User: The target is a transcriptional regulator from an unclassified Streptomyces, possibly a single domain: MQRLLDAWSPRPGYIRDRHWNFTDINEAARIVFGYGDSDHNCMVSFFTNVRYRVLQRHWADTAPDVIAGFRADAARYPEDPGFDRIAEELAQSSPEFAGLWDRHDVAEHTSAVKAVYHPEAGTLVFDATLLPLPELPGHHLILHNPRPSTDTQERLEQLMGTHSLVVSHPG

The starting binder is a nanobody: QVQLQESGGGLVQAGGSLRLSCVASGRSISDLLMVWFRQAPGKERKFVAAINSVGTAYAESVKGRFTISRDNAKNTVHLQMNSLKPEDTAVYYCHSVDWETDEEYWGKGTQVTVSS

The predicted pose of the binder on its target:
């Protein structure tokens, strides 16, 4: 799966398991979203990765939808204690999560627009597509395409070209 | 329309401190992503720190030495710069991103010079 994600470059992509743990992340997703070695779970990182939450446009408006999606996945596995365990731990460190989690909203995952501000590239706007992986039950592949009506494709190519040529890992 | 005015730059010895301010007008900073950038002579403009209603973020090179903060009542963002080094010498720019309109605004910059 990592080779598939690496072939998706320069476009961001990752895979998460049923509990939203990252199983694979490509370099474009690390650079564009600011995911590092401490980012292990997609929902936990959404609330606790400070760079990601500060630089994602409309983070506060999106946060209820993220939680509703996690609840929808949890509802598919009602006897799995892993979902409540993750939510309880995150609620202890994130009052925003705790308040939204107590609303008990549920919604199915859909394709979405994701916009982030990158310090080098400026605003990058993606169409995000969520694809189940039939051979890995509960896993989803999340692929980000630059939105065609924006400068995102050109900005992303310039950003990834600069990091590839200078290369080594920027940290 | 947002206008940004930086102040607080100057000359300081290595190890010293400065506090930069950026006063915004036209829009409440509580609705904006507010960012400090710096540009050393002959270099590209580089991210320093950001703040919004959600939190703060810092470039690795300034983490632990610089603190971004805001005063919503005065519509002002501050950058407290401690333990300054000669490599911190740059023009510091205030920058804002309006989350509702996708418009971006830049201040004119304030010079910081750290002598060895």
């Amino acid at each position: 799966m990592q080779r598939l994600l690496d072939a998706w470059s320069p476009r961001p992509g990752y895979i998460r398991d049923r509990h939203w743990n990252f199983t694979d992340i490509n370099e474009a997703a690390r650079i564009v979203f600011g995911y590092g070695d401490s980012d292990h779970n997609c929902m936990v990182s959404f609330f606790t990765n400070v760079r990601y939450r500060v630089l994602q446009r409309h983070w506060a408006d999106t946060a209820p939808d993220v939680i509703a999606g996690f609840r929808a996945d949890a509802a598919r596995y009602p006897e799995d204690p892993g979902f409540d365990r993750i939510a309880e731990e995150l609620a202890q460190s994130s009052p925003e999560f705790a308040g939204l989690w107590d609303r008990h909203d549920v919604a199915e995952h859909t394709s979405a627009v994701k916009a982030v501000y990158h310090p080098e590239a400026g605003t990058l706007v993606f169409d995000a597509t969520l694809l189940p992986l039939p051979e890995l039950p509960g896993h989803h592949l999340i692929l980000h395409n630059p939105r065609p009506s924006t400068d995102t494709q050109e900005r992303l190519e310039q950003l990834m070209g600069t990091h590839s040529l200078v290369v080594s890992h920027p940290g | 329309q947002v206008q940004l005015q930086e102040s607080g730059g100057g000359l300081v010895q290595a190890g010293g401190s400065l506090r930069l301010s950026c006063v915004a007008s036209g829009r409440s900073i509580s609705d904006l992503l507010m960012v400090w950038f710096r540009q050393a002579p002959g270099k590209e403009r580089k991210f320093v720190a950001a703040i919004n209603s959600v939190g703060t973020a810092y470039a690795e090179s300034v983490k632990g030495r610089f603190t971004i903060s805001r005063d919503n009542a005065k519509n002002t963002v501050h950058l407290q710069m401690n333990s300054l080094k000669p490599e911190d010498t740059a023009v510091y720019y205030c920058h804002s991103v309006d989350w509702e309109t996708d418009e971006e605004y830049w201040g004119k910059g304030t010079q910081v010079t750290v002598s060895s």

Where do they meet?

Expert: The site centres on target residues R53 to W59, Y117 and P119. The binder's CDR2 lies against target R53 and V54, while CDR1, CDR3 and framework F37 surround target Y117. Numbering is sequential along each chain, not an antibody scheme. Every structure and binding effect described here is computed, not measured.

User: Binder L33 rests against target L55 and Y117. What does L33->V do?

Expert: The variant scores far below the baseline, the best design so far. No reliable binding geometry emerges; valine is probably too short to bridge those hydrophobic residues.

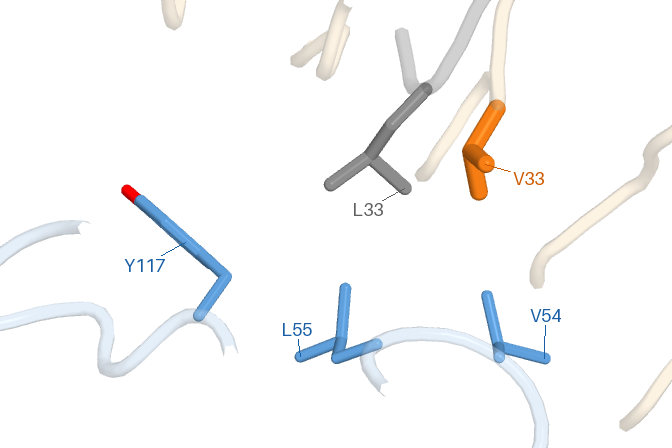
L33->V near target L55 and Y117, with the old side chain gray, the new one orange and target residues blue. In every panel, a dashed line is a polar contact in that particular model; the text goes by what most predictions agree on, which may be fewer bonds.

User: Binder G55 and T56 graze target V54, and T56 also target V50. What about G55->L with T56->F?

Expert: The predicted effect is strongly negative. The binder cannot be placed with confidence. These side chains may fit poorly, but neither mutation can be blamed alone.

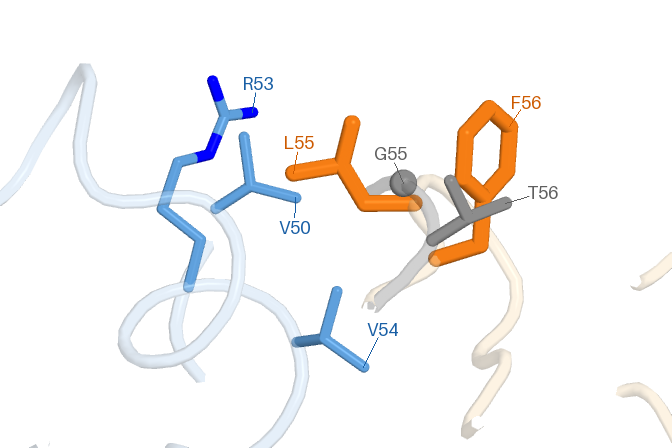
G55->L and T56->F near target V50, R53 and V54.

User: Binder V54 contacts target R53 and W59, with a backbone hydrogen bond to R53. And V54->K?

Expert: It scores below the baseline. Lysine only brushes target R53 and A60, and the hydrogen bond disappears. A positive charge may be unwelcome beside that arginine.

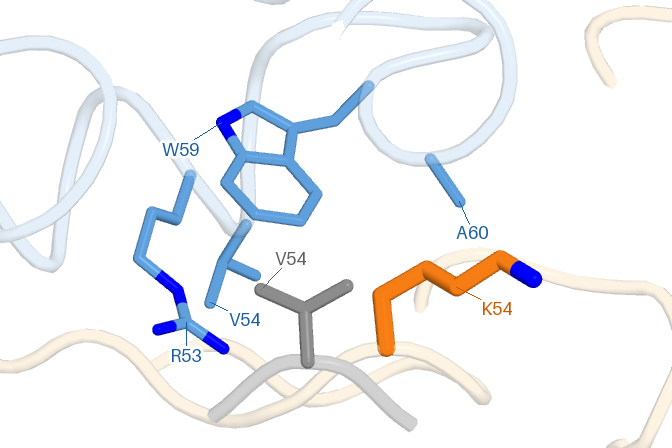
Binder V54->K near target R53, W59 and A60.

User: And V54->Y at the same position?

Expert: It is predicted to be tolerated, without a gain, so the baseline stays. Tyrosine keeps the backbone bond and leans on target W59 and A60, apparently an even trade.

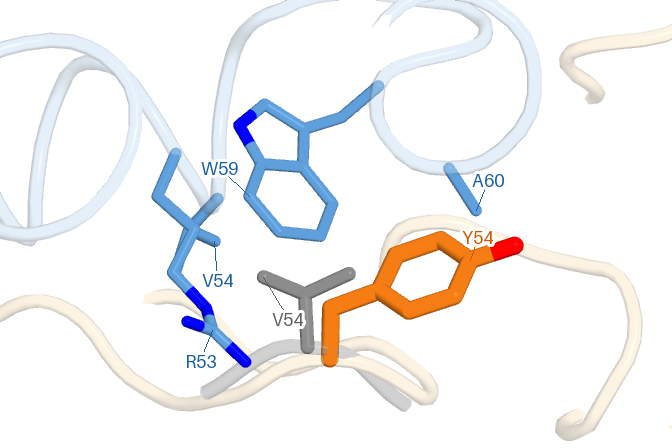
Binder V54->Y near target R53, W59 and A60.

User: What if binder G55, which skims target V54, changes alone, as G55->K?

Expert: That is predicted to be very damaging, and leaves no dependable pose. A long, positive side chain may sit badly near target R53.

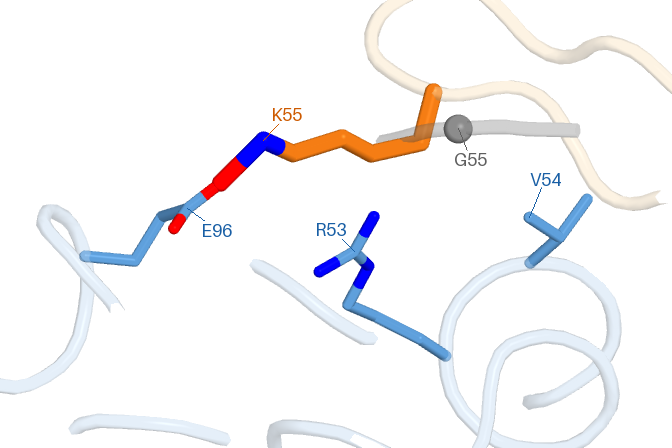
G55->K beside target R53, V54 and E96.

User: Binder A50 lightly touches target V54 and L55, as binder T56 does target V50 and V54. How does A50->D with T56->I fare?

Expert: It scores far below the baseline, with no trustworthy placement. Burying aspartate against hydrophobic residues could be costly, though isoleucine may contribute too.

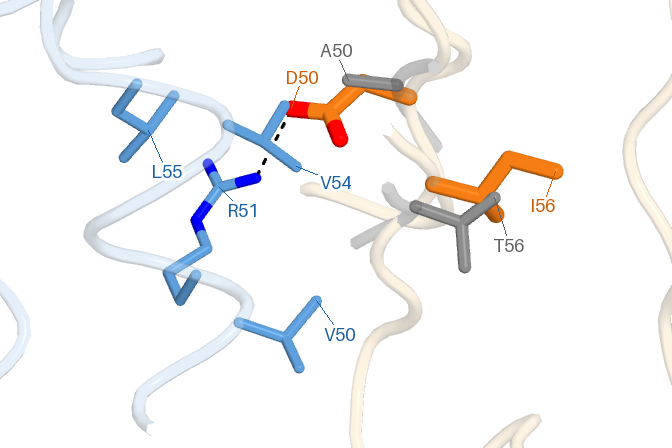
A50->D and T56->I near target V50, V54 and L55.

User: Back at binder L33, against target L55 and Y117, what about L33->G?

Expert: It is predicted to destabilize the complex greatly. The pose is again uncertain. Together with valine, this suggests that leucine's reach matters.

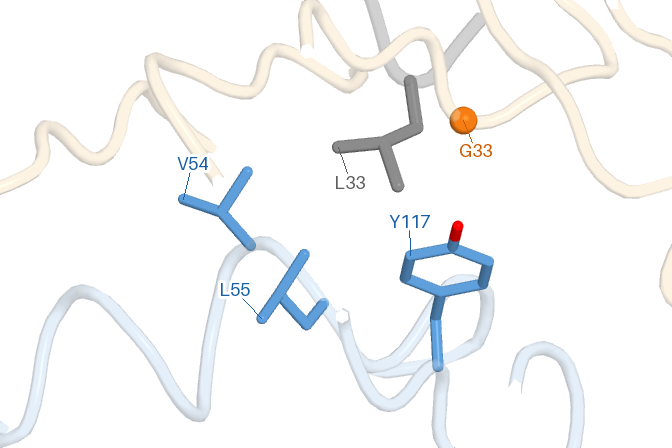
L33->G beside target L55 and Y117.

User: Binder E100 has no lasting target contact, while D102 forms a salt bridge to target R57. What do E100->D and D102->I do?

Expert: The predicted effect is positive, and both enter the baseline. Binder D100 grazes target R57 and H58, I102 lies on target T123 and V125, and binder W99 gains contact with target A115 and V116. Packing along these strands plausibly outweighs the lost salt bridge, although the two mutations' contributions cannot be separated.

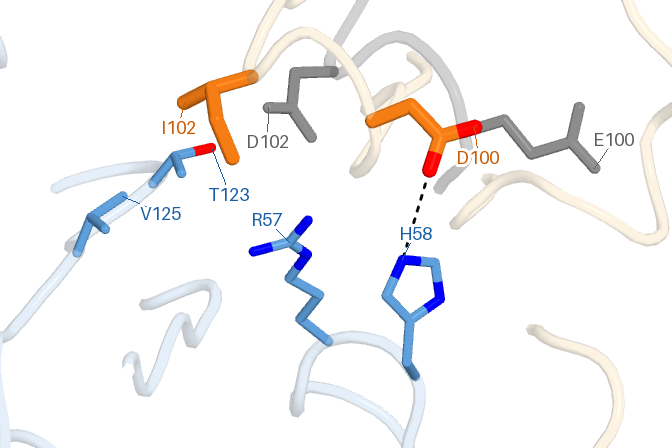
E100->D and D102->I with target R57, H58, T123 and V125.

User: Binder G55 still just brushes target V54. What about G55->H?

Expert: This variant scores above the baseline and replaces it. Histidine nestles against target R53 and W59 and hydrogen-bonds to target E96. Binder N52 gains a hydrogen bond to target R53's backbone, while binder V54 loses its bond to that residue. A compact polar ring seems to suit this spot in a way that flexible lysine does not.

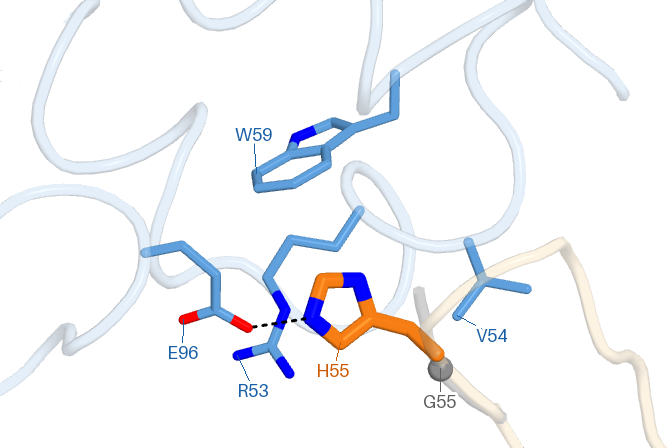
G55->H among target R53, W59 and E96.

User: Binder V54 now rests on target W59. What happens with V54->P?

Expert: It is predicted to be highly damaging. Proline makes no persistent contact, binder N52 loses its bond to target R53, and binder W99 leaves target T123. Proline's rigid backbone probably distorts CDR2.

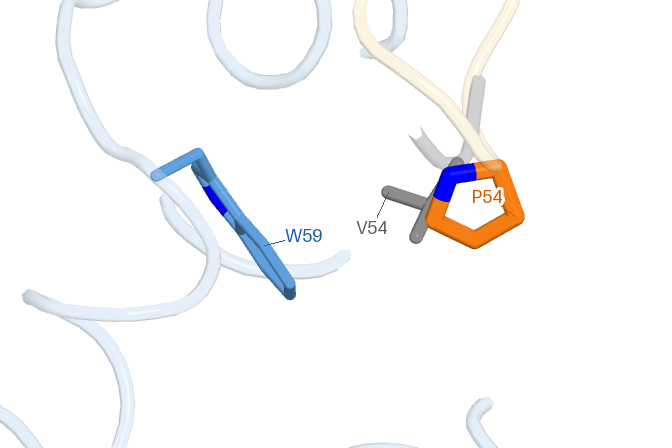
Binder V54->P near target W59.

User: Binder H55 engages target R53, W59 and E96, and binder A57 touches target V54. How about H55->G with A57->D?

Expert: The variant scores about level with the baseline, which keeps H55 and A57. The histidine's contacts vanish, but aspartate meets target R51 and V54, and binder V54 regains its backbone bond to target R53. Since glycine alone scores below histidine, aspartate may be compensating.

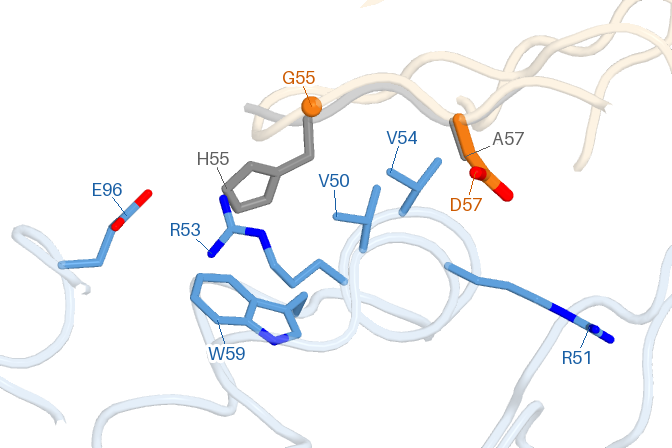
H55->G and A57->D near target R51, R53, V54, W59 and E96.

User: Binder V35 has no consistent contact with the target. What does V35->G do?

Expert: The predicted effect is strongly negative. Glycine makes no contact either. Packing is lost between binder N52 and target V54, and between binder V54 and target W59, although binder E104 picks up target Y117. Valine probably supports the fold that positions the loops.

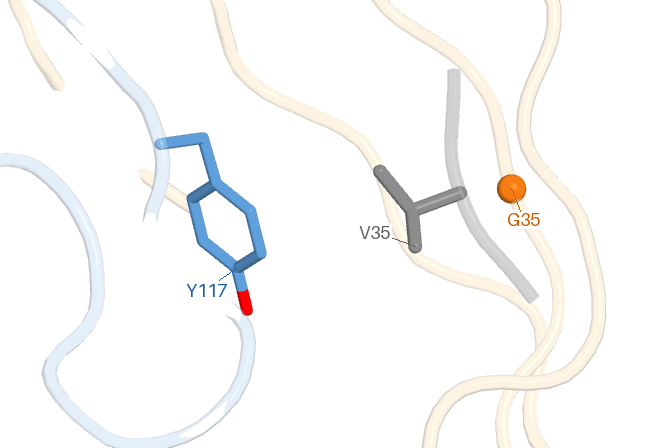
V35->G with target Y117.

User: Binder T56 skims target V50 and V54. Binder E104 hydrogen-bonds to target T123 and forms a salt bridge with target R155. What about T56->S with E104->R?

Expert: The pair scores far below the baseline. Serine keeps the same light contacts, while arginine puts a positive charge near target R155. Repulsion replacing attraction is the likely cause, though no variant isolates it.

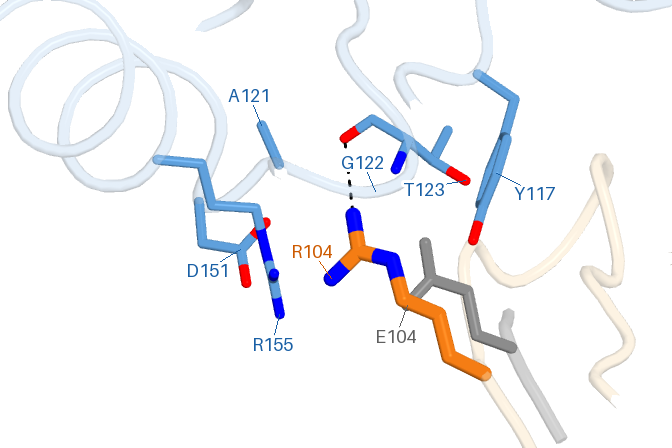
E104->R near target T123 and R155.

User: Binder W99 contacts target R57, A115, V116, Y117 and T123, and its backbone hydrogen-bonds to that arginine. How does W99->V fare?

Expert: It is predicted to destabilize the complex severely. No convincing pose remains, presumably because valine cannot cover so broad a surface.

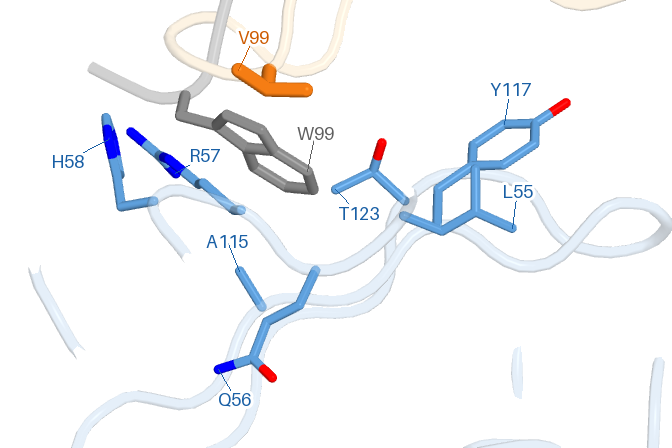
W99->V near target R57, A115, Y117 and T123.

User: And W99->Y, against that same surface?

Expert: This also scores far below the baseline, with the pose unresolved. Being aromatic is apparently insufficient; the size and shape of tryptophan's double ring seem to matter.

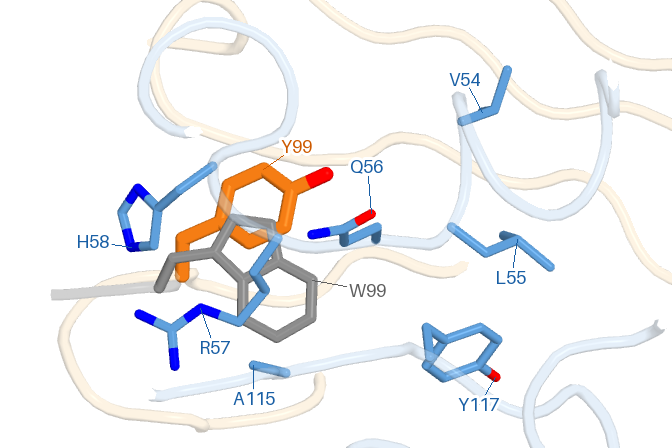
W99->Y near target R57, A115 and Y117.

User: Binder A57 sits against target V54. What does A57->L do?

Expert: It is predicted to be advantageous and joins the baseline. Leucine reaches target V50, R51, V54 and L55, although binder V54 loses contact with target W59. The larger side chain probably covers this mostly hydrophobic helix face more fully.

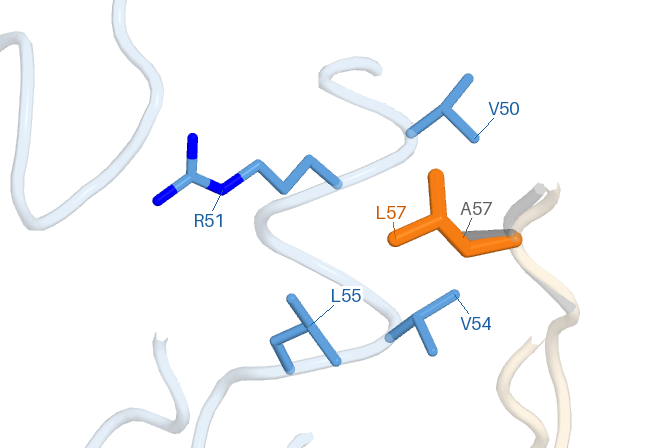
A57->L against target V50, R51, V54 and L55.

User: Which design comes out best overall?

Expert: The one carrying G55->H, A57->L, E100->D and D102->I, which scores far above the start and has a confidently predicted interface: QVQLQESGGGLVQAGGSLRLSCVASGRSISDLLMVWFRQAPGKERKFVAAINSVHTLYAESVKGRFTISRDNAKNTVHLQMNSLKPEDTAVYYCHSVDWDTIEEYWGKGTQVTVSS

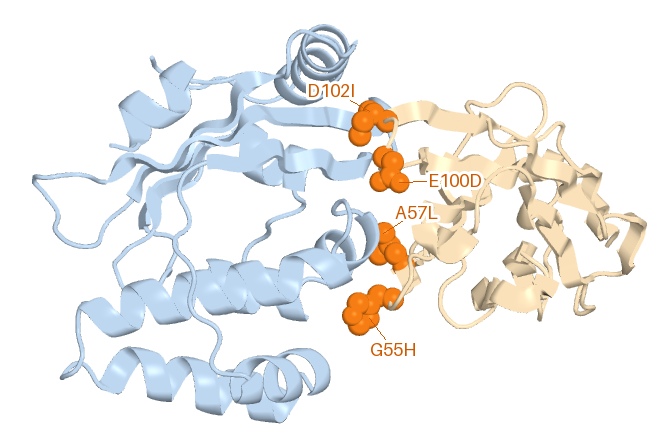
The final complex, with the target pale blue, the binder pale orange and side chains that differ from the start as orange spheres.

User: What does this target want from a binder?

Expert: The predictions favor a hydrophobic core, with binder L33 spanning target L55 and Y117, and binder W99 reaching from target R57 to Y117. Binder F37, F47, H95 and V97 complete the modelled interface around target Y117 and P119, but no variant tests them.

In CDR2, they favor N52 bonding to the target backbone, histidine at 55 beside target W59 and E96, and leucine at 57 against the helix. Binder position 54 accepts valine or tyrosine. In CDR3, they favor D100 and I102 as a pair, meeting target H58 and the strand at T123 and V125, and probably an acidic residue at 104 facing target R155.

They disfavor shrinking binder L33, V35 or W99, lysine at 54 or 55, and proline at 54. Aspartate at 50, leucine at 55, replacements for T56 and arginine at 104 are also suspect, though only from paired mutations.